Swapping side chains on a helical minibinder for a calcineurin-like phosphoesterase domain

An arginine stands out at this site, a positive charge on a strand beside a patch of isoleucines and a methionine. The target is a calcineurin-like phosphoesterase domain-containing protein from Acetobacteraceae, and the binder has 67 residues. Every structure and outcome here is a computer prediction of the interface, and none is a lab measurement.

Target sequence: MKFREVILAGQHLWLLPGGAVFLPEVGTLVVADLHLGKGTSARSRGVLLPPGDTMETLEKLSKLLDSYAPQHLIALGDSFHDGQAGDRFLDDEKSRLEAITCAVSTVWVAGNHDTLPVSGLSGSWVEECLLGNLILRHIPSAAIPSGKGEVAGHLHPKIRMRIKGHAISRPCFMIGPDRMILPAFGAYTGGLSTVSQAFGDLFSRPPSIYVWGADQIFRVE

Starting binder: QMTKKEKRAEKIELRIELALVNVLIEEFEELYKEYKKSGNDKNAKKAKSIIKILKELKKEIKEELKQ

Residues numbered above 67 belong to the target, and all others mentioned belong to the binder. The binder's first helix lies across Ile159, Met161, Ile163, Ile168 and Val220, passes Arg170 and Phe218, and reaches the loop from Gly213 to Gln216. Its second helix touches Lys164 through Leu57. Each variant is built on the running best and compared with it.

1. Together, I16L, L20V and E26D are expected to raise affinity greatly, and this variant becomes the running best. Leu16 keeps Ile159 and Val220 but lets go of Met161, which the smaller Val20 picks up while giving up Ile168. Asp26, a carbon shorter than glutamate, still hydrogen bonds to Gln216 and the backbone of Ala214 and Asp215, despite sitting near Asp215's negative charge. Shorter side chains may seat the helix better, but no single swap can take the credit.

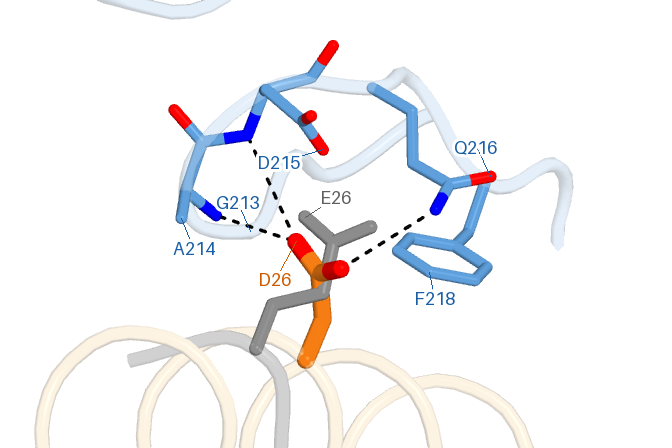
E26D beside target Gly213 to Gln216 and Phe218, with the old side chain gray, the new one orange and target residues blue. Here and below, any dashes link polar atoms that lie close in one sampled model; the discussion ignores those that don't recur across predictions.

2. Introduced into the binder, R15W, A19L and V23A give a predicted affinity that is badly compromised, so they are dropped. The model cannot place this variant reliably. Previously, Arg15 lay against Glu221, Ala19 against Val220, and Val23 against Val211, Trp212, Gly213 and Phe218. Leucine may be too bulky at 19, and tryptophan removes a positive charge beside an acid.

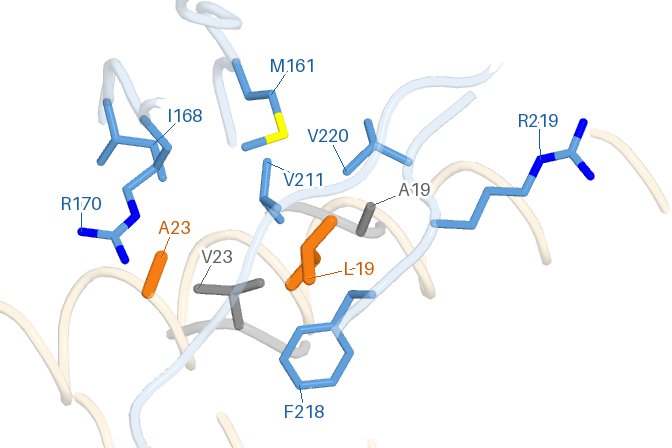
V23A and A19L with target residues including Val211, Phe218 and Val220.

3. The thing to know about D26E with E27Q is that the pair greatly weakens the modelled interaction. No trustworthy pose emerges, and the running best stays. Glutamine cannot reproduce Glu27's salt bridge with Arg170, and the longer acid at 26 may fit the loop less well than Asp26.

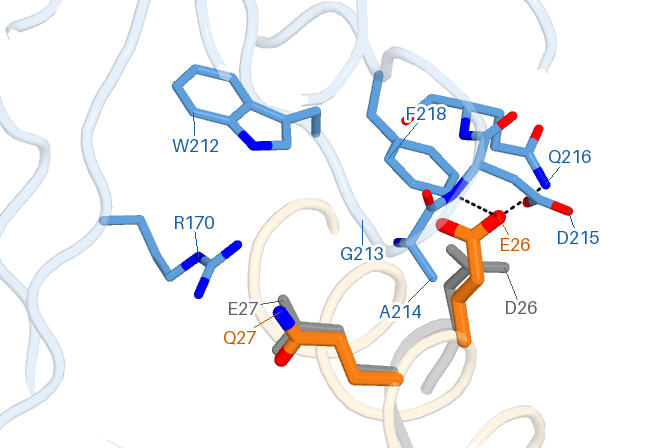
D26E and E27Q near target Arg170 and the Gly213 to Gln216 loop.

4. Following E17I, D26N and E27D, the binder is predicted to bind much more weakly, and none is kept. Ile17 holds Met161 but loses Ile163. Asn26 still hydrogen bonds to the loop, and Asp27 bonds to the Ala214 backbone, but the Arg170 salt bridge is absent in this variant. Leu16 also leaves Val220, and Val20 trades Ile159 and Ile163 for Ile168, so a looser hydrophobic fit may contribute.

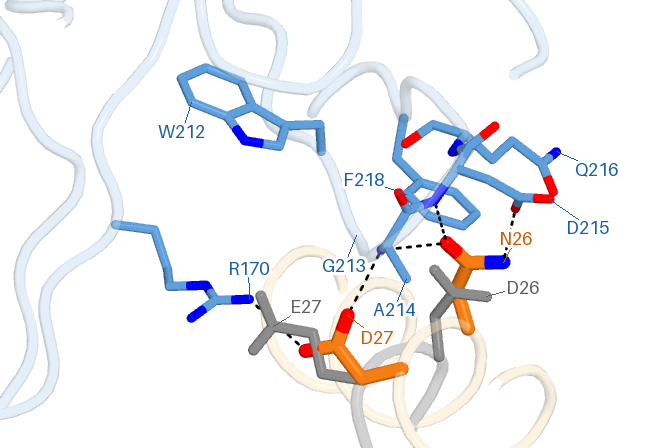
D26N and E27D with target Arg170, Ala214, Asp215 and Gln216.

5. L16A, V20T and N22Q are expected to lower affinity sharply and are discarded. The binder's position becomes uncertain. Alanine probably cannot cover Ile159 and Val220 as Leu16 does, while threonine brings a hydroxyl to the greasy spot Val20 fills among Ile159, Met161 and Ile163. Glutamine also lengthens the side chain resting on Phe218.

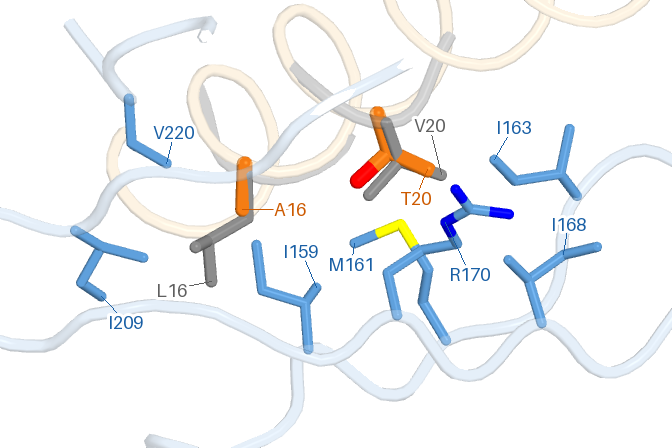
V20T and L16A, laid onto the earlier design's pose, with target Ile159, Met161, Ile163 and Val220.

6. With L16I and E27N, predicted affinity is severely compromised, leaving the running best in place. There is no dependable structure to inspect. Position 16 returns to its starting isoleucine, which branches closer to the backbone than leucine, and the neutral Asn27 gives up the charge pairing with Arg170. Either could matter.

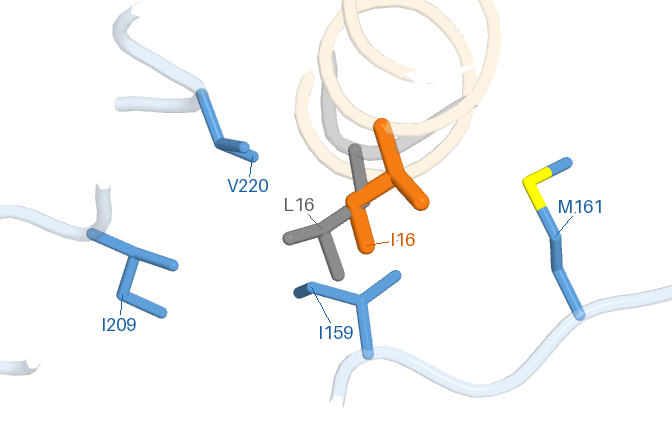
L16I among target Ile159, Met161, Ile209 and Val220.

7. V23R with D26N greatly weakens the modelled interaction, and both are set aside. The prediction settles on no clear binding mode. Arginine puts a long, charged side chain where Val23 nestled against Val211 and Phe218, close to the equally positive Arg170. Crowding and repulsion are plausible, though Asp26 loses its charge at the same time.

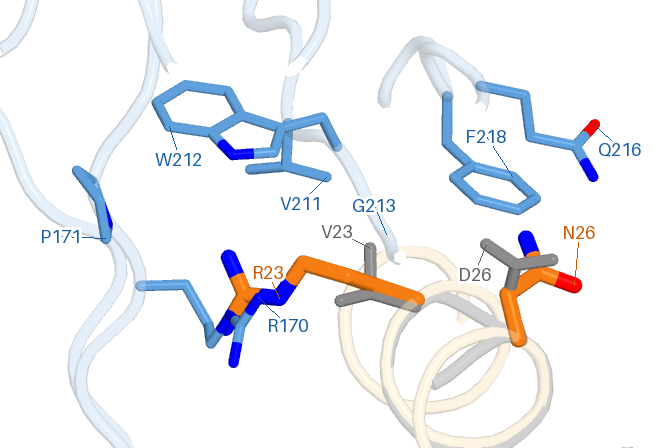
V23R and D26N, laid onto the earlier design's pose, near target Arg170, Val211, Gln216 and Phe218.

8. Following E17D and E30P, predicted binding is far weaker, so neither carries forward. The model is unsure where the binder sits. Glu17 lay across Met161 and Ile163, and aspartate offers less hydrocarbon for that job. Proline, replacing the Glu30 that touched Ala214, lacks a backbone NH and may distort the helix.

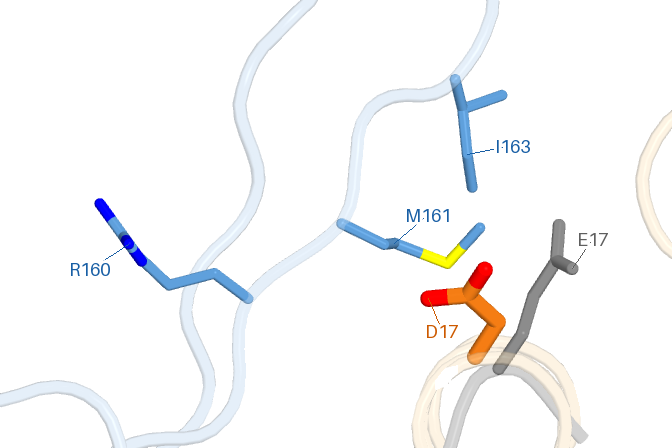
E17D beside target Arg160, Met161 and Ile163.

9. R15E and L24K are expected to lower affinity steeply and are not retained. No reliable complex is predicted. Leu24 only grazed Ile163, Ile168 and Arg170, so little packing is at stake there. Charge is a likelier explanation, since glutamate would face Glu221 and lysine would approach Arg170.

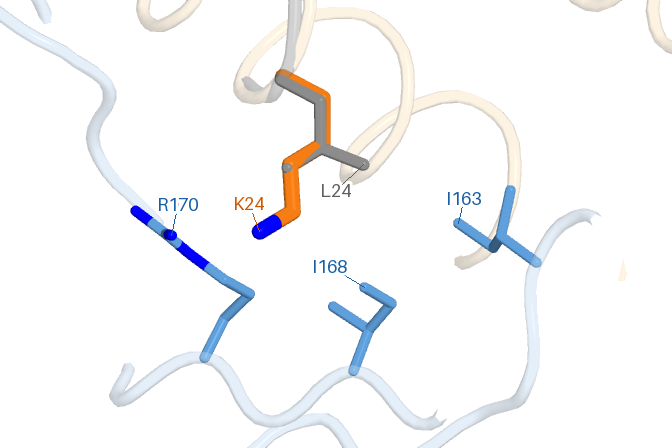
L24K, laid onto the earlier design's pose, with target Ile163, Ile168 and Arg170.

10. Introduced together, R15L and D26N give a much poorer predicted affinity, and the running best stands. The contacts do not explain why. Leu15 still touches Glu221, while Asn26 keeps the backbone bonds to Ala214 and Asp215 and exchanges a hydrogen bond with Gln216 for one with Asp215. Removing a like-charge pairing evidently does not guarantee a better design.

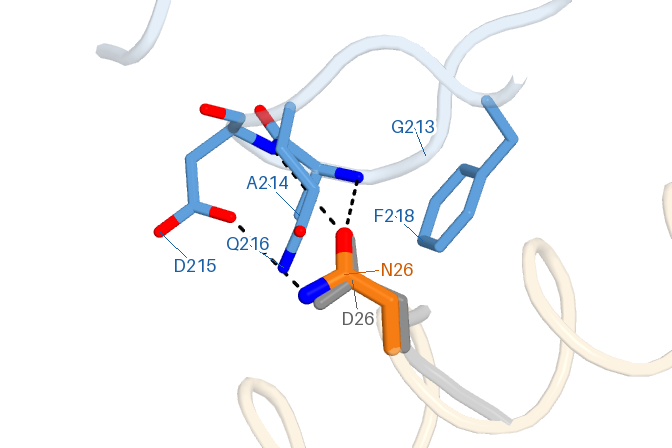
D26N against target Gly213 to Gln216 and Phe218.

11. The combination of E13K, V23A and N40D greatly weakens the modelled interaction and is dropped. It yields no convincing pose. Glu13 only brushed Met161, and Asn40, in a binder loop, had no consistent target contact. Alanine trims Val23's packing surface, but these contacts cannot tell us which swap is responsible.

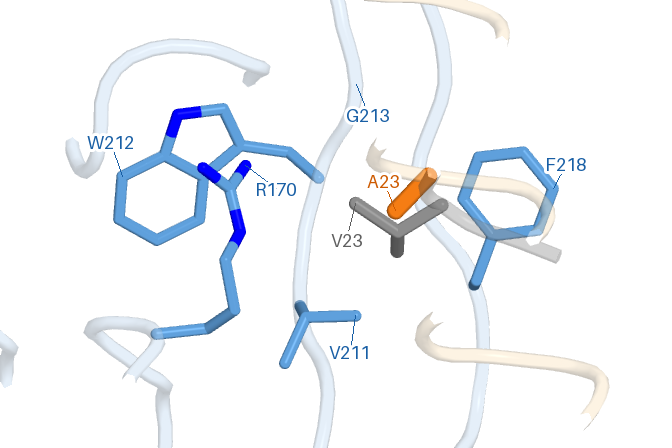
V23A with target Arg170, Val211, Trp212, Gly213 and Phe218.

12. Following N22Q, L24V and D26N, the binder is expected to bind much more weakly, so these go no further. The binder shifts on the target. Val24 meets Arg170, but Gln22 leaves Phe218, and Asn26 has none of Asp26's steady loop contacts. Leu16 slides from Ile159 to Met161 and Phe218. Losing the loop's hydrogen bonds probably accounts for some of the cost.

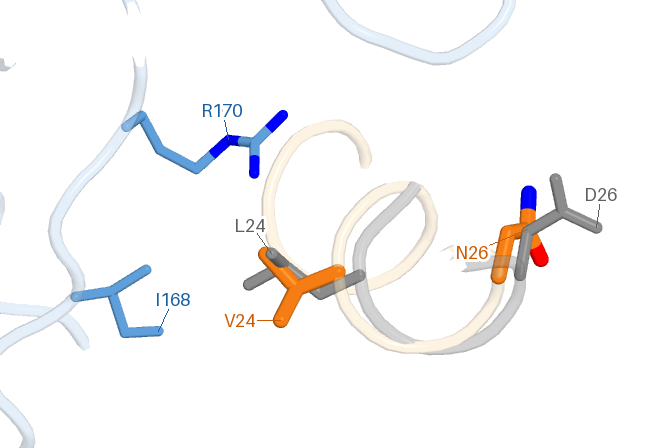
D26N and L24V, with the old binder laid onto the new pose, shown with target Ile168 and Arg170.

13. V20A, E27T and E30I are expected to lower affinity substantially and are left behind. Ala20 retains only Met161, losing Ile159, Ile163 and Arg170. Thr27 has no salt bridge and merely skims Gly213 and Ala214. Ile30 adds contact with Asp215, which apparently cannot make up for the thinner hydrophobic center and missing charge pair.

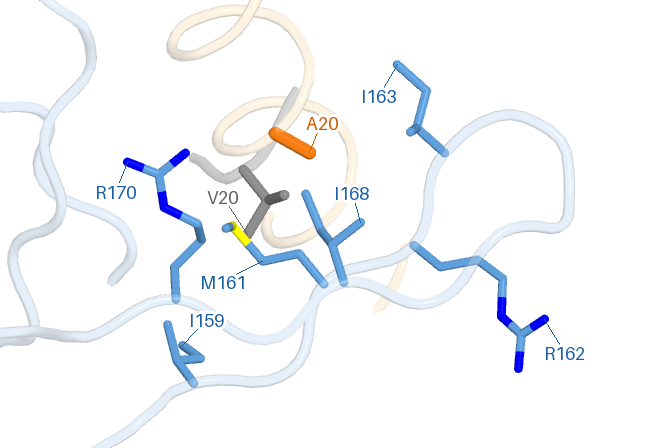
V20A among target Ile159, Met161, Ile163, Ile168 and Arg170.

14. With D26E, E27F and L57A, predicted affinity is heavily compromised, and the running best is unchanged. The model finds no placement it can trust. Phenylalanine replaces Arg170's acidic partner with a bulky ring, glutamate lengthens the residue bonding to the loop, and alanine shortens the second helix's reach toward Lys164. Their effects cannot be separated.

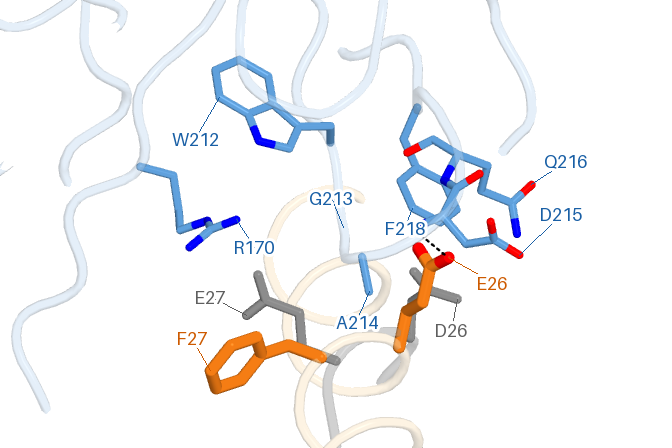
D26E and E27F near target Arg170, the Gly213 to Gln216 loop and Phe218.

15. L16V with E27P greatly weakens the modelled interaction, and neither is adopted. The binder moves, leaving Val16 without steady contact and Pro27 against Phe218 instead of Arg170. Val20 loses Ile159 and meets Val220. Proline both removes the acid and suits a helix poorly, which may explain the displacement.

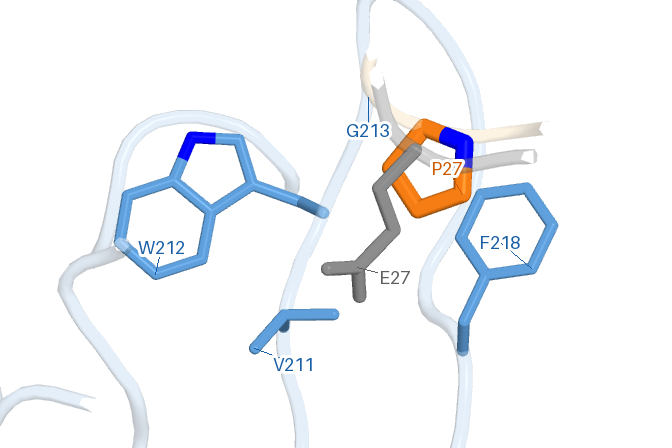
E27P, with the old binder laid onto the new pose, near target Val211, Trp212, Gly213 and Phe218.

16. Following E17K and V23A, the binder is predicted to bind more strongly, and this variant becomes the running best. Lys17 covers Met161 and Ile163 as glutamate did, presumably using its long hydrocarbon stem. Ala23 keeps Phe218 but gives up Val211, Trp212 and Gly213. The contacts do not explain the gain, although alanine does favor helices. V23A also appeared in variants 2 and 11, so its companions there now look more suspect.

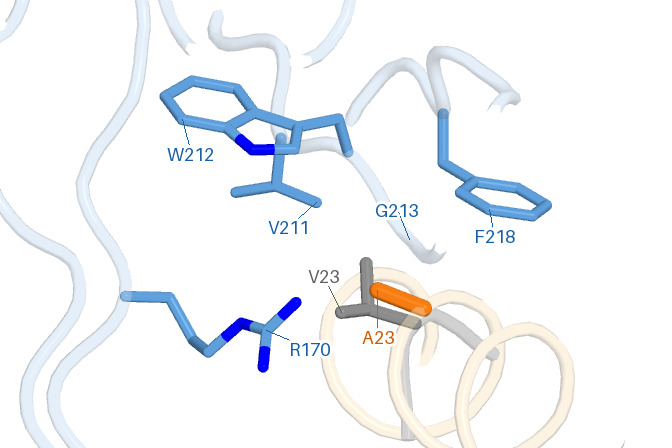
V23A beside target Val211, Trp212, Gly213 and Phe218, with Arg170 also shown.

17. E13M, E27D and E30S are expected to raise affinity, and all are kept. Met13 only brushes Met161, as Glu13 did, and Ser30 makes lighter contact with Ala214. Asp27 holds the Arg170 salt bridge and adds a hydrogen bond to the Ala214 backbone, while Asp26 gains one to the Gln216 backbone. This richer network plausibly helps. In variant 4, Asp27 lacked the salt bridge, so its value seems to depend on the surrounding residues.

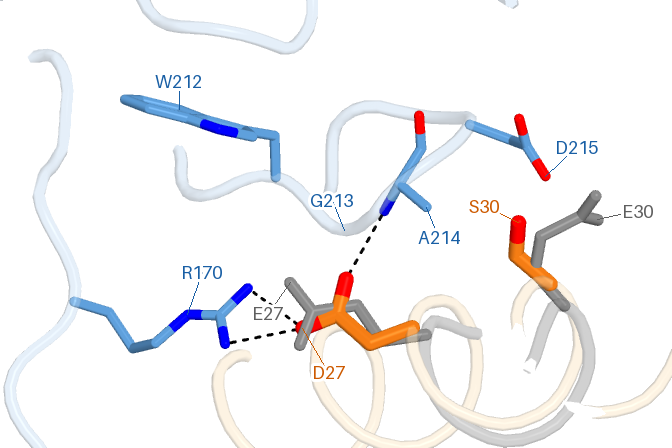
E27D and E30S with target Arg170, Gly213, Ala214 and Asp215.

Variant 17 is the overall best, carrying the swaps from variants 1, 16 and 17. Its interface is modelled with confidence, and its predicted binding is far better than the starting binder's.

Final binder: QMTKKEKRAEKIMLRLKLAVVNALIDDFESLYKEYKKSGNDKNAKKAKSIIKILKELKKEIKEELKQ

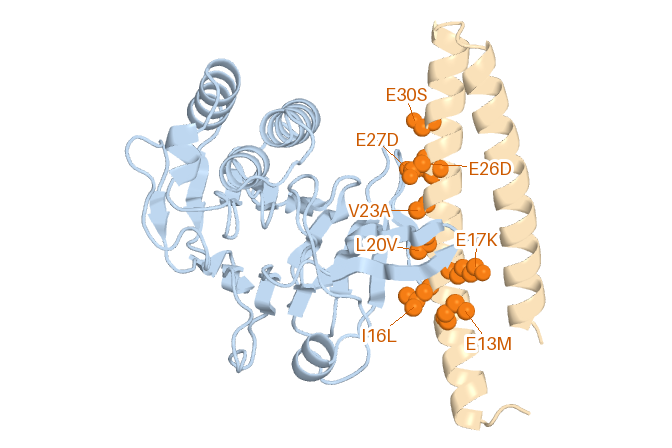
The whole final complex, with the target pale blue, the binder pale orange and side chains that differ from the start as orange spheres.

So what does this target want? Since swaps always came in groups, each preference is an inference. On the hydrophobic strands, the predictions favor leucine at binder position 16 against Ile159 and Val220, valine at 20 among Ile159, Met161 and Ile163, and a long side chain such as lysine at 17. Small residues suit 19 and 23, facing Val220 and Phe218, with Asn22 also on Phe218 and Arg15 beside Glu221.

At the polar end, the predictions favor two short acids: Asp26 hydrogen bonding to the backbone from Ala214 to Gln216, and Asp27 linking Arg170 with Ala214. They disfavor combinations that neutralize either acid, shrink Leu16 or Val20, add bulk at 19 or 23, place like charges opposite Arg170 or Glu221, or put proline in the binding helix.